# Editing a minibinder against a Rickettsiella DUF2750 protein

The target is a DUF2750 domain-containing protein from Rickettsiella.

Target sequence: MIVKCNKIISPVTKEDLGDKSLWLVKGNKYVILALDWSSKDGIEAYIQTEHYKEPRFISLNGFEFISQMIPSSWAIKIQELGDEKIITMLPASWSHDGFFEDVENQELKAIELFNKEVEQIYREESII

Starting binder sequence: MVDLSFLYRRKRQRMELGLDEIKQEIRRNVDDEDREEMLEEVEAMYRRKIDAARAYFERRRERR

This is the structural model for those sequences.
Amino acid sequence: MIVKCNKIISPVTKEDLGDKSLWLVKGNKYVILALDWSSKDGIEAYIQTEHYKEPRFISLNGFEFISQMIPSSWAIKIQELGDEKIITMLPASWSHDGFFEDVENQELKAIELFNKEVEQIYREESII
Amino acid sequence: MVDLSFLYRRKRQRMELGLDEIKQEIRRNVDDEDREEMLEEVEAMYRRKIDAARAYFERRRERR
């Protein structure tokens, strides 16, 4: 799944930020690693942005889909967080409890699994 | 089940983006003397919000 940045929209103010961003470039294409919908915050994508080592959540407001191919590794998880409804699509291997903490703590097996899934998604989109 | 730390990171990042936008408004519209104090207050408020969110997610994970 690939999106193109046509406008940089603030997820807070909903205003067009123009070309002023620390992490997005207007006209660039980004590969979606995970997708998250929230009844309170809407849809956000987990992507590798500019100027950061780790993927970040971005609002898809102002983005256009270039490829809608669903990564083969994705599972769909539906849950509630208080009164907020959440639908998450991510590699199934990332969905176990504590996985992202293990990545932050640089646990070797978690980092290898994280990178493996990223590489597989990139290969499916013919980027690498 | 989705990893609760993944959901917490999304919520934390959204609060951090909100903080950054408020800080930009303060830098743009508030005199130098008052600006630093207002920035510190907003940062402290958001730090408390983020800490409360982290505690909420930790309690949910431990309630199994």

All structures and binding changes here come from computational prediction, not from laboratory measurement.

## Trial 1: R60F

The R60F edit, in the binder's second helix, is predicted to be neutral for binding. The starting design has no reliable placement on the target. In the variant, F60 rests against target L81 and G82, but this brings no clear advantage, so the starting sequence remains the working design.

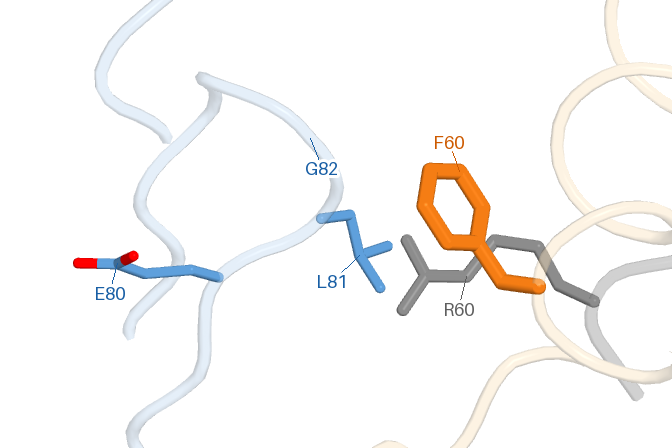
R60F, with the old side chain in gray, the new one in orange, and target E80, L81 and G82 in blue. Throughout, dashed lines are the polar contacts of just the one model drawn; the text counts only contacts that most of the models share.

## Trial 2: K11F, Q13E and Y56F

If we introduce K11F and Q13E in the first helix and Y56F in the second, we see looser predicted binding. Neither design docks convincingly, so contacts cannot explain the decline, and no single edit can be blamed. All three are dropped.

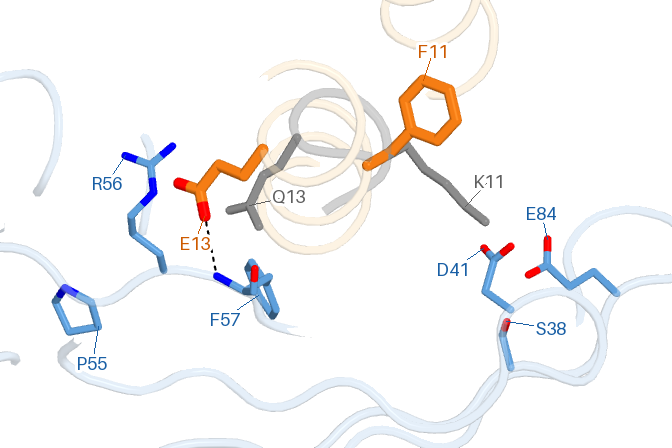
Q13E and K11F, with target S38, D41, P55, R56, F57 and E84.

## Trial 3: R60K

The R60K variant's predicted affinity probably stays level with that of the working design. Lysine keeps the positive charge at this second-helix position, and the binder's placement remains uncertain. The edit is not kept.

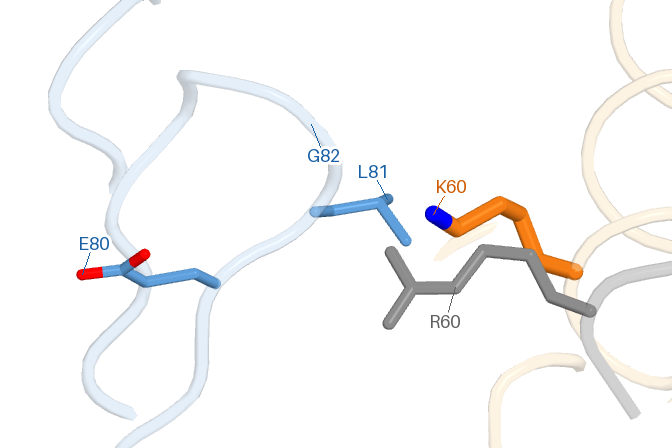
R60K, with target E80, L81 and G82.

## Trial 4: R10F

The R10F edit is predicted to hurt binding. It trades a positive charge in the first helix for an aromatic ring, but without a trustworthy pose for either design, we cannot point to a lost contact. R10 stays.

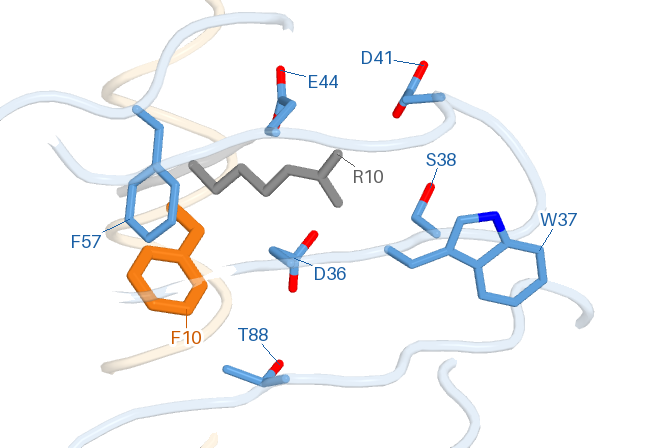
R10F, with target residues including D36, D41, E44 and F57.

## Trial 5: L19R

With L19R in the first helix, we see tighter predicted binding, and the variant becomes the working design. The binder now takes up a defined position on the target. R19 itself has no consistent partner there, so its contacts do not explain the gain.

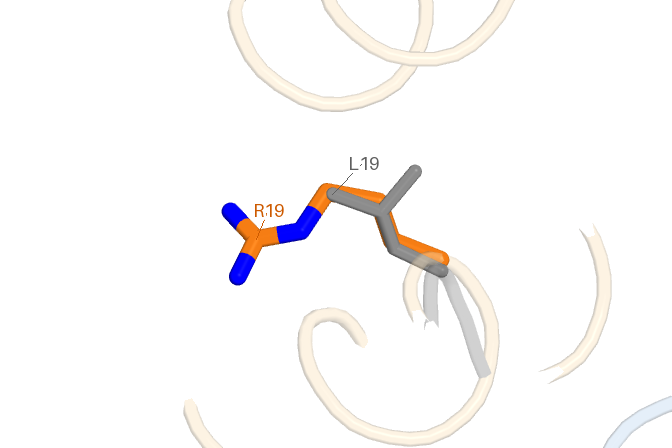
L19R, with the old binder laid onto the new pose and no target residue near enough to draw.

## Trial 6: S5M, F6Y and Q13H

With S5M, F6Y and Q13H together, modelled affinity probably rises above that of the working design. All three first-helix edits are carried forward.

Binder Y6 keeps the phenylalanine's contacts with target F57, T88, L90 and F100 and adds a hydrogen bond to target D36. Tyrosine suits such a site, offering a ring to the nonpolar surface and a hydroxyl to the acid. Binder M5 lies against target F100 and E101 as serine did, though without the hydrogen bond to the E101 backbone. Binder H13 keeps glutamine's hydrogen bond to the target F57 backbone, loses the one to P55, and rests against both R56 and F57. Since the edits arrive together, none can take the credit alone.

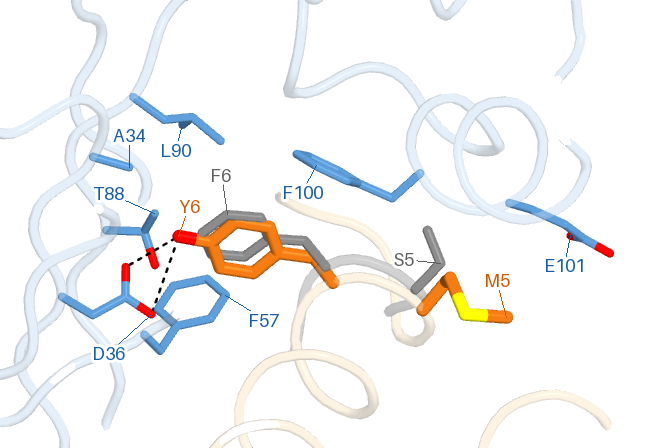
F6Y and S5M, with target residues including D36, F57, T88, L90, F100 and E101.

## Trial 7: L7N

The L7N edit is predicted to help binding and joins the working design. Leucine at this first-helix position touches target I86, whereas asparagine hydrogen-bonds to target Q79. The binder's N-terminus also rearranges: V2 leaves target K77 and Q79 backbone bonding behind for contact with E80 and L81, and binder D3 gains a salt bridge to target K77. The benefit may come from the short amide together with this new arrangement.

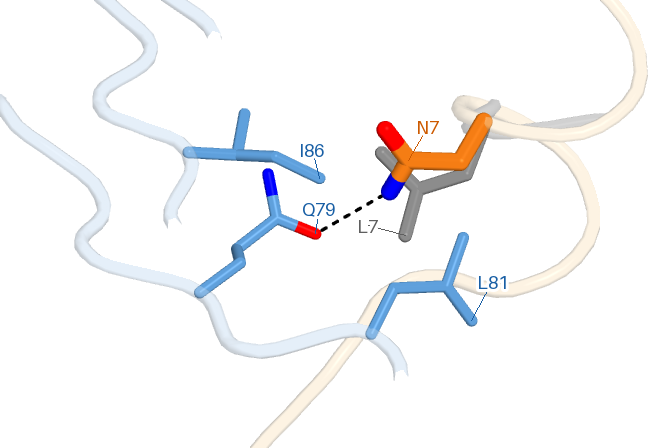
L7N, with target Q79, L81 and I86.

## Trial 8: M5L, R10L and H13Y

If we introduce M5L, R10L and H13Y along the first helix, we see far looser predicted binding, and none is kept. Binder L10 still touches target D36 and F57 but cannot make arginine's salt bridges to D41, E44 and E84. Binder L5 loses methionine's contact with target E104. Binder Y13 hydrogen-bonds to target S59 instead of the F57 backbone, and the pose shifts. Removing a positive charge from an acidic cluster is a plausible cause, although this trial does not isolate it.

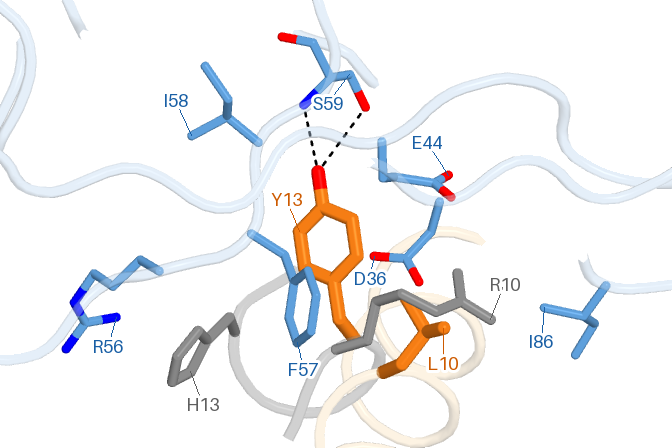
R10L and H13Y, with target residues including D36, E44, F57 and S59.

## Trial 9: M1K

The M1K variant's computed affinity probably stays level with the working design's. Either side chain at the binder's N-terminal tip only grazes target I78, Q79 and E80, which may be why the added charge matters little. M1 stays.

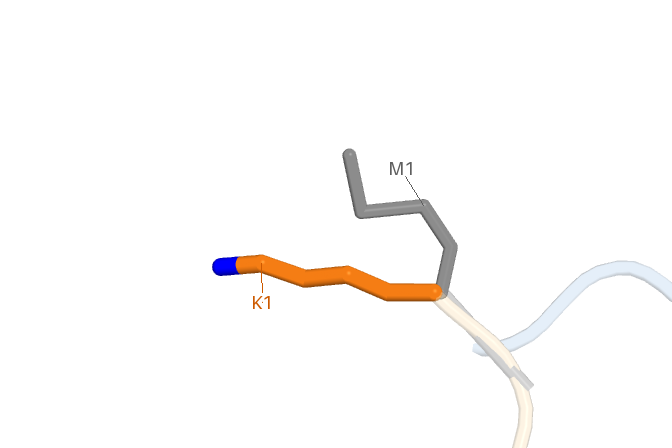
M1K, with no target residue close enough to show.

## Trial 10: R9E

The R9E edit is predicted to hurt binding severely and is discarded. In the first helix, R9 lies against target F100 and forms a salt bridge with E104. With glutamate there, the binder can no longer be placed reliably. The reversal likely turns attraction to target E104 into repulsion.

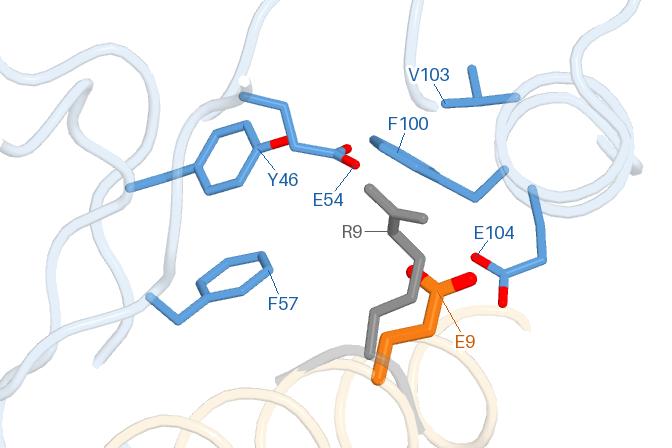
R9E laid onto the earlier design's pose, with target residues including Y46, F100 and E104.

## Trial 11: H13W

Introducing H13W gives looser predicted binding, so H13 stays. Tryptophan keeps this first-helix position's contacts with target R56 and F57 and also reaches Y46, but the hydrogen bond to the target F57 backbone disappears. A larger ring apparently does not make up for a well-placed polar contact.

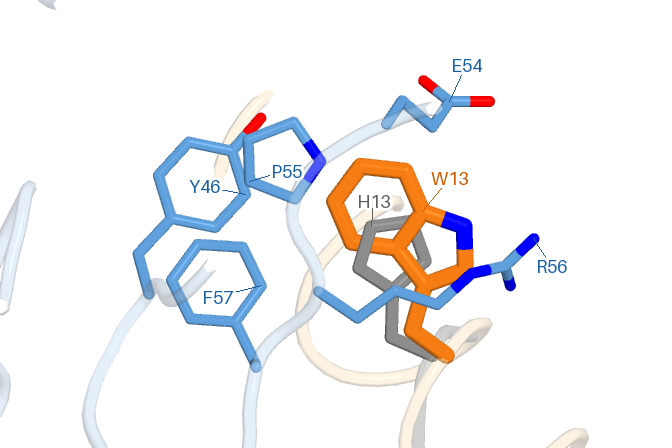
H13W, with target Y46, E54, P55, R56 and F57.

## Trial 12: R60K

Made in the present working design, R60K probably leaves predicted affinity level. Binder R60 leans on target L81, while lysine finds no lasting partner, suggesting that this second-helix contact contributes little. The edit is not kept.

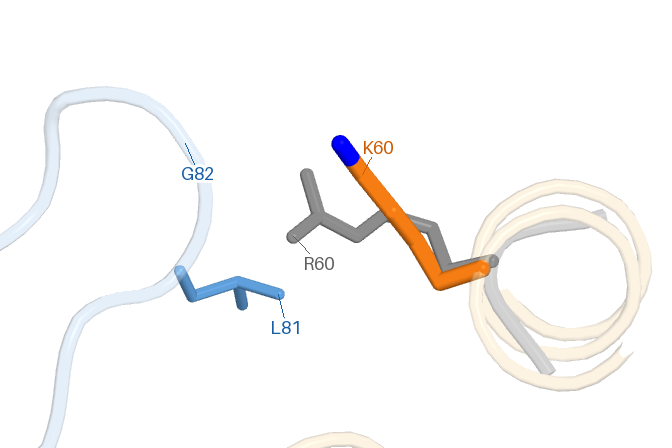
R60K, with target L81 and G82.

## Trial 13: E21I

The E21I edit is predicted to be neutral for binding. In the first helix, E21 hydrogen-bonds to target S10 and touches V12, L17 and W23. Isoleucine gives up that bond and sits against target P11 and W23, while binder R14 gains a salt bridge to target D41. The gains and losses may roughly cancel, and E21 stays.

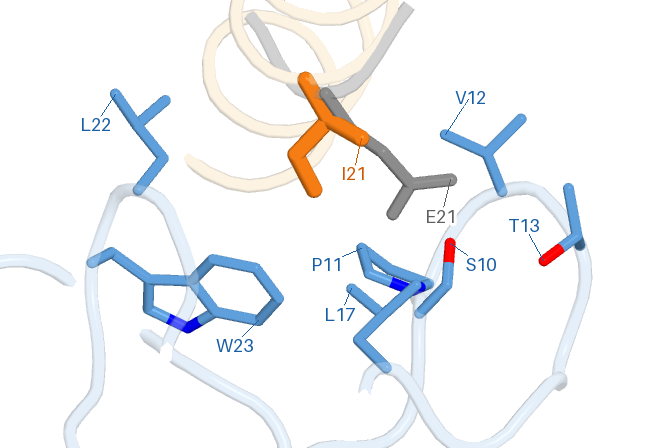
E21I, with target residues including S10, P11, V12, L17 and W23.

## Trial 14: E16G

If we introduce E16G, we see much looser predicted binding, and the edit is dropped. Binder E16 forms a salt bridge with target R56, whereas the glycine variant has no dependable pose. Glycine removes the charge and also tends to destabilize helices, so both effects could matter in the middle of the first helix.

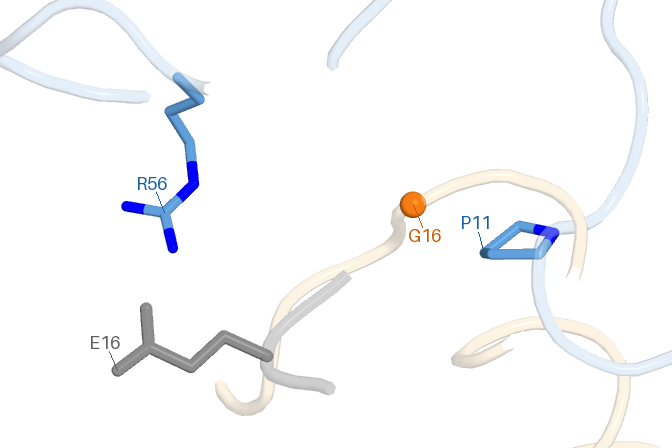
E16G laid onto the earlier design's pose, with target P11 and R56.

## Trial 15: M1L

The M1L variant's expected affinity probably matches the working design's. Like methionine and lysine, leucine at the binder's tip merely brushes target I78, Q79 and E80. The position seems indifferent among these side chains, and M1 is retained.

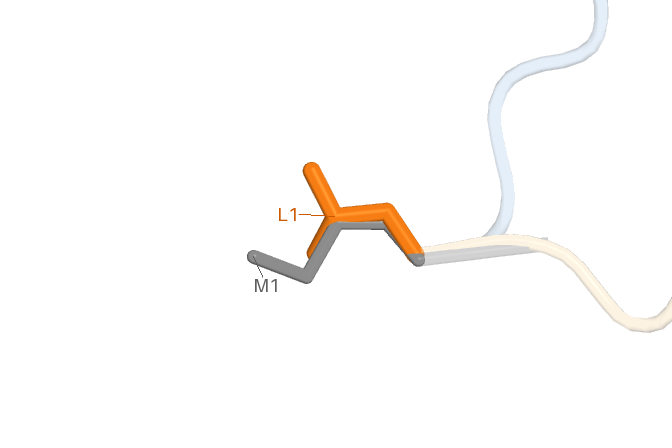
M1L, with no target residue within drawing distance.

## Trial 16: K11E, R14K and Q24L

Together, the first-helix edits K11E, R14K and Q24L are predicted to hurt binding and are set aside. Binder K11 forms salt bridges with target D41 and E84, and E11 puts a negative charge beside those same acids. The other edits look milder: binder K14 pairs with target E44, as arginine did, and also with D41, while binder L24 keeps glutamine's contact with target L22. Repulsion at position 11 is the likeliest explanation, though it is not tested alone.

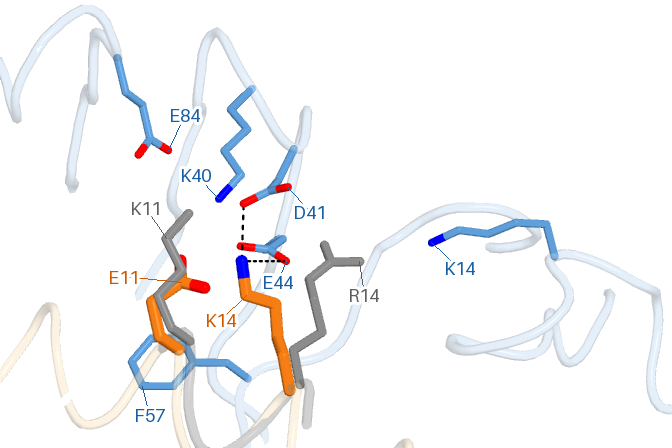
R14K and K11E, with target residues including D41, E44 and E84.

## Trial 17: E16I

With E16I, we see looser predicted binding, so E16 stays. Isoleucine finds a nonpolar contact with target W23 but forfeits the salt bridge to R56. Both replacements at this position remove the acid and both fare worse, which suggests that the charge pair matters. Isoleucine may cost less than glycine because it still offers packing and better supports the helix.

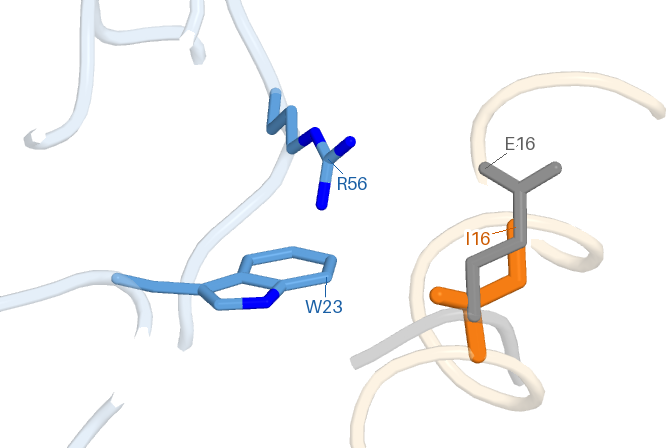
E16I, with target W23 and R56.

## Trial 18: N7Q

The N7Q variant's modelled affinity probably sinks below the working design's, and N7 is kept. Glutamine preserves the hydrogen bond to target Q79, adds one to T88, and touches L81 and I86. However, binder V2 leaves target E80 and L81 and returns to K77, much as when position 7 was leucine. The longer amide may disturb a favorable N-terminal arrangement, a reminder to look beyond the edited residue's own contacts.

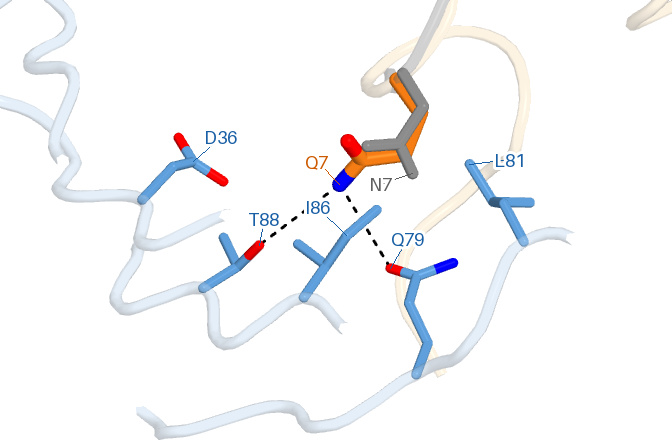
N7Q, with target D36, Q79, L81, I86 and T88.

## Trial 19: L17F

The L17F edit is predicted to help binding and enters the working design. Leucine at this first-helix position touches target W23, Y52 and I58, while phenylalanine settles against target P11, L17 and W23. Its broad ring plausibly fits this nonpolar patch better. Other shifts may contribute: binder R9 trades contact with target F100 for a hydrogen bond to Y46, and binder R14 gains a salt bridge to target D41.

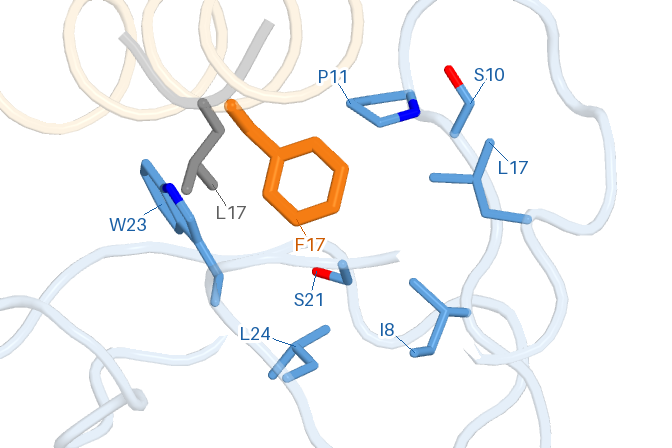
Binder edit L17F, with target residues including P11, L17 and W23.

## The final design

The best design overall carries S5M, F6Y, L7N, Q13H, L17F and L19R. It has a confidently modelled interface and is predicted to bind far better than the starting design.

Final sequence: MVDLMYNYRRKRHRMEFGRDEIKQEIRRNVDDEDREEMLEEVEAMYRRKIDAARAYFERRRERR

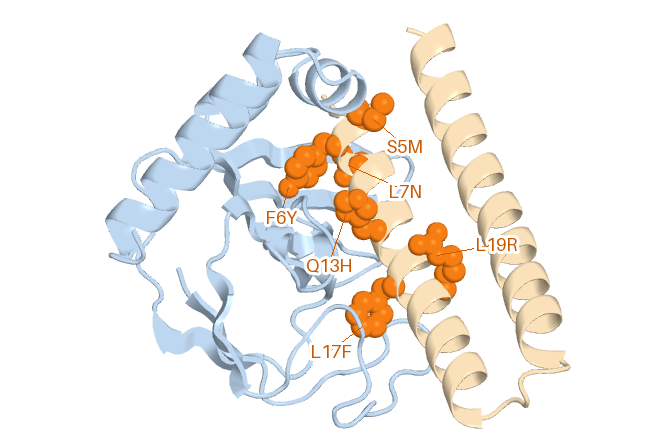
The whole final complex, with the target in pale blue, the binder in pale orange, and side chains that differ from the start as orange spheres.

## What this target wants from a binder

The predictions favor an interface carried by the binder's first helix, with charges matched to the target. Positive side chains at binder positions 10, 11 and 14 face the acidic cluster of target D41, E44 and E84, while binder R9 and R12 pair with target E104. Position 16 favors an acid opposite target R56. Single edits support R9 and E16 most clearly.

For packing, the predictions favor phenylalanine at binder position 17, against target P11, L17 and W23. They also favor binder M5 and Y6 around target F100, although these were gained only as part of a group. Polar contacts appear to need a precise fit: asparagine at position 7 for target Q79, and histidine at position 13 for the target F57 backbone.

The predictions argue against acids at binder position 9 and probably 11, nonpolar replacements for R10 or E16, glycine at 16, tryptophan at 13, and leucine or glutamine at 7. Binder positions 1, 21 and 60 tolerate the substitutions tried, with no predicted gain in binding.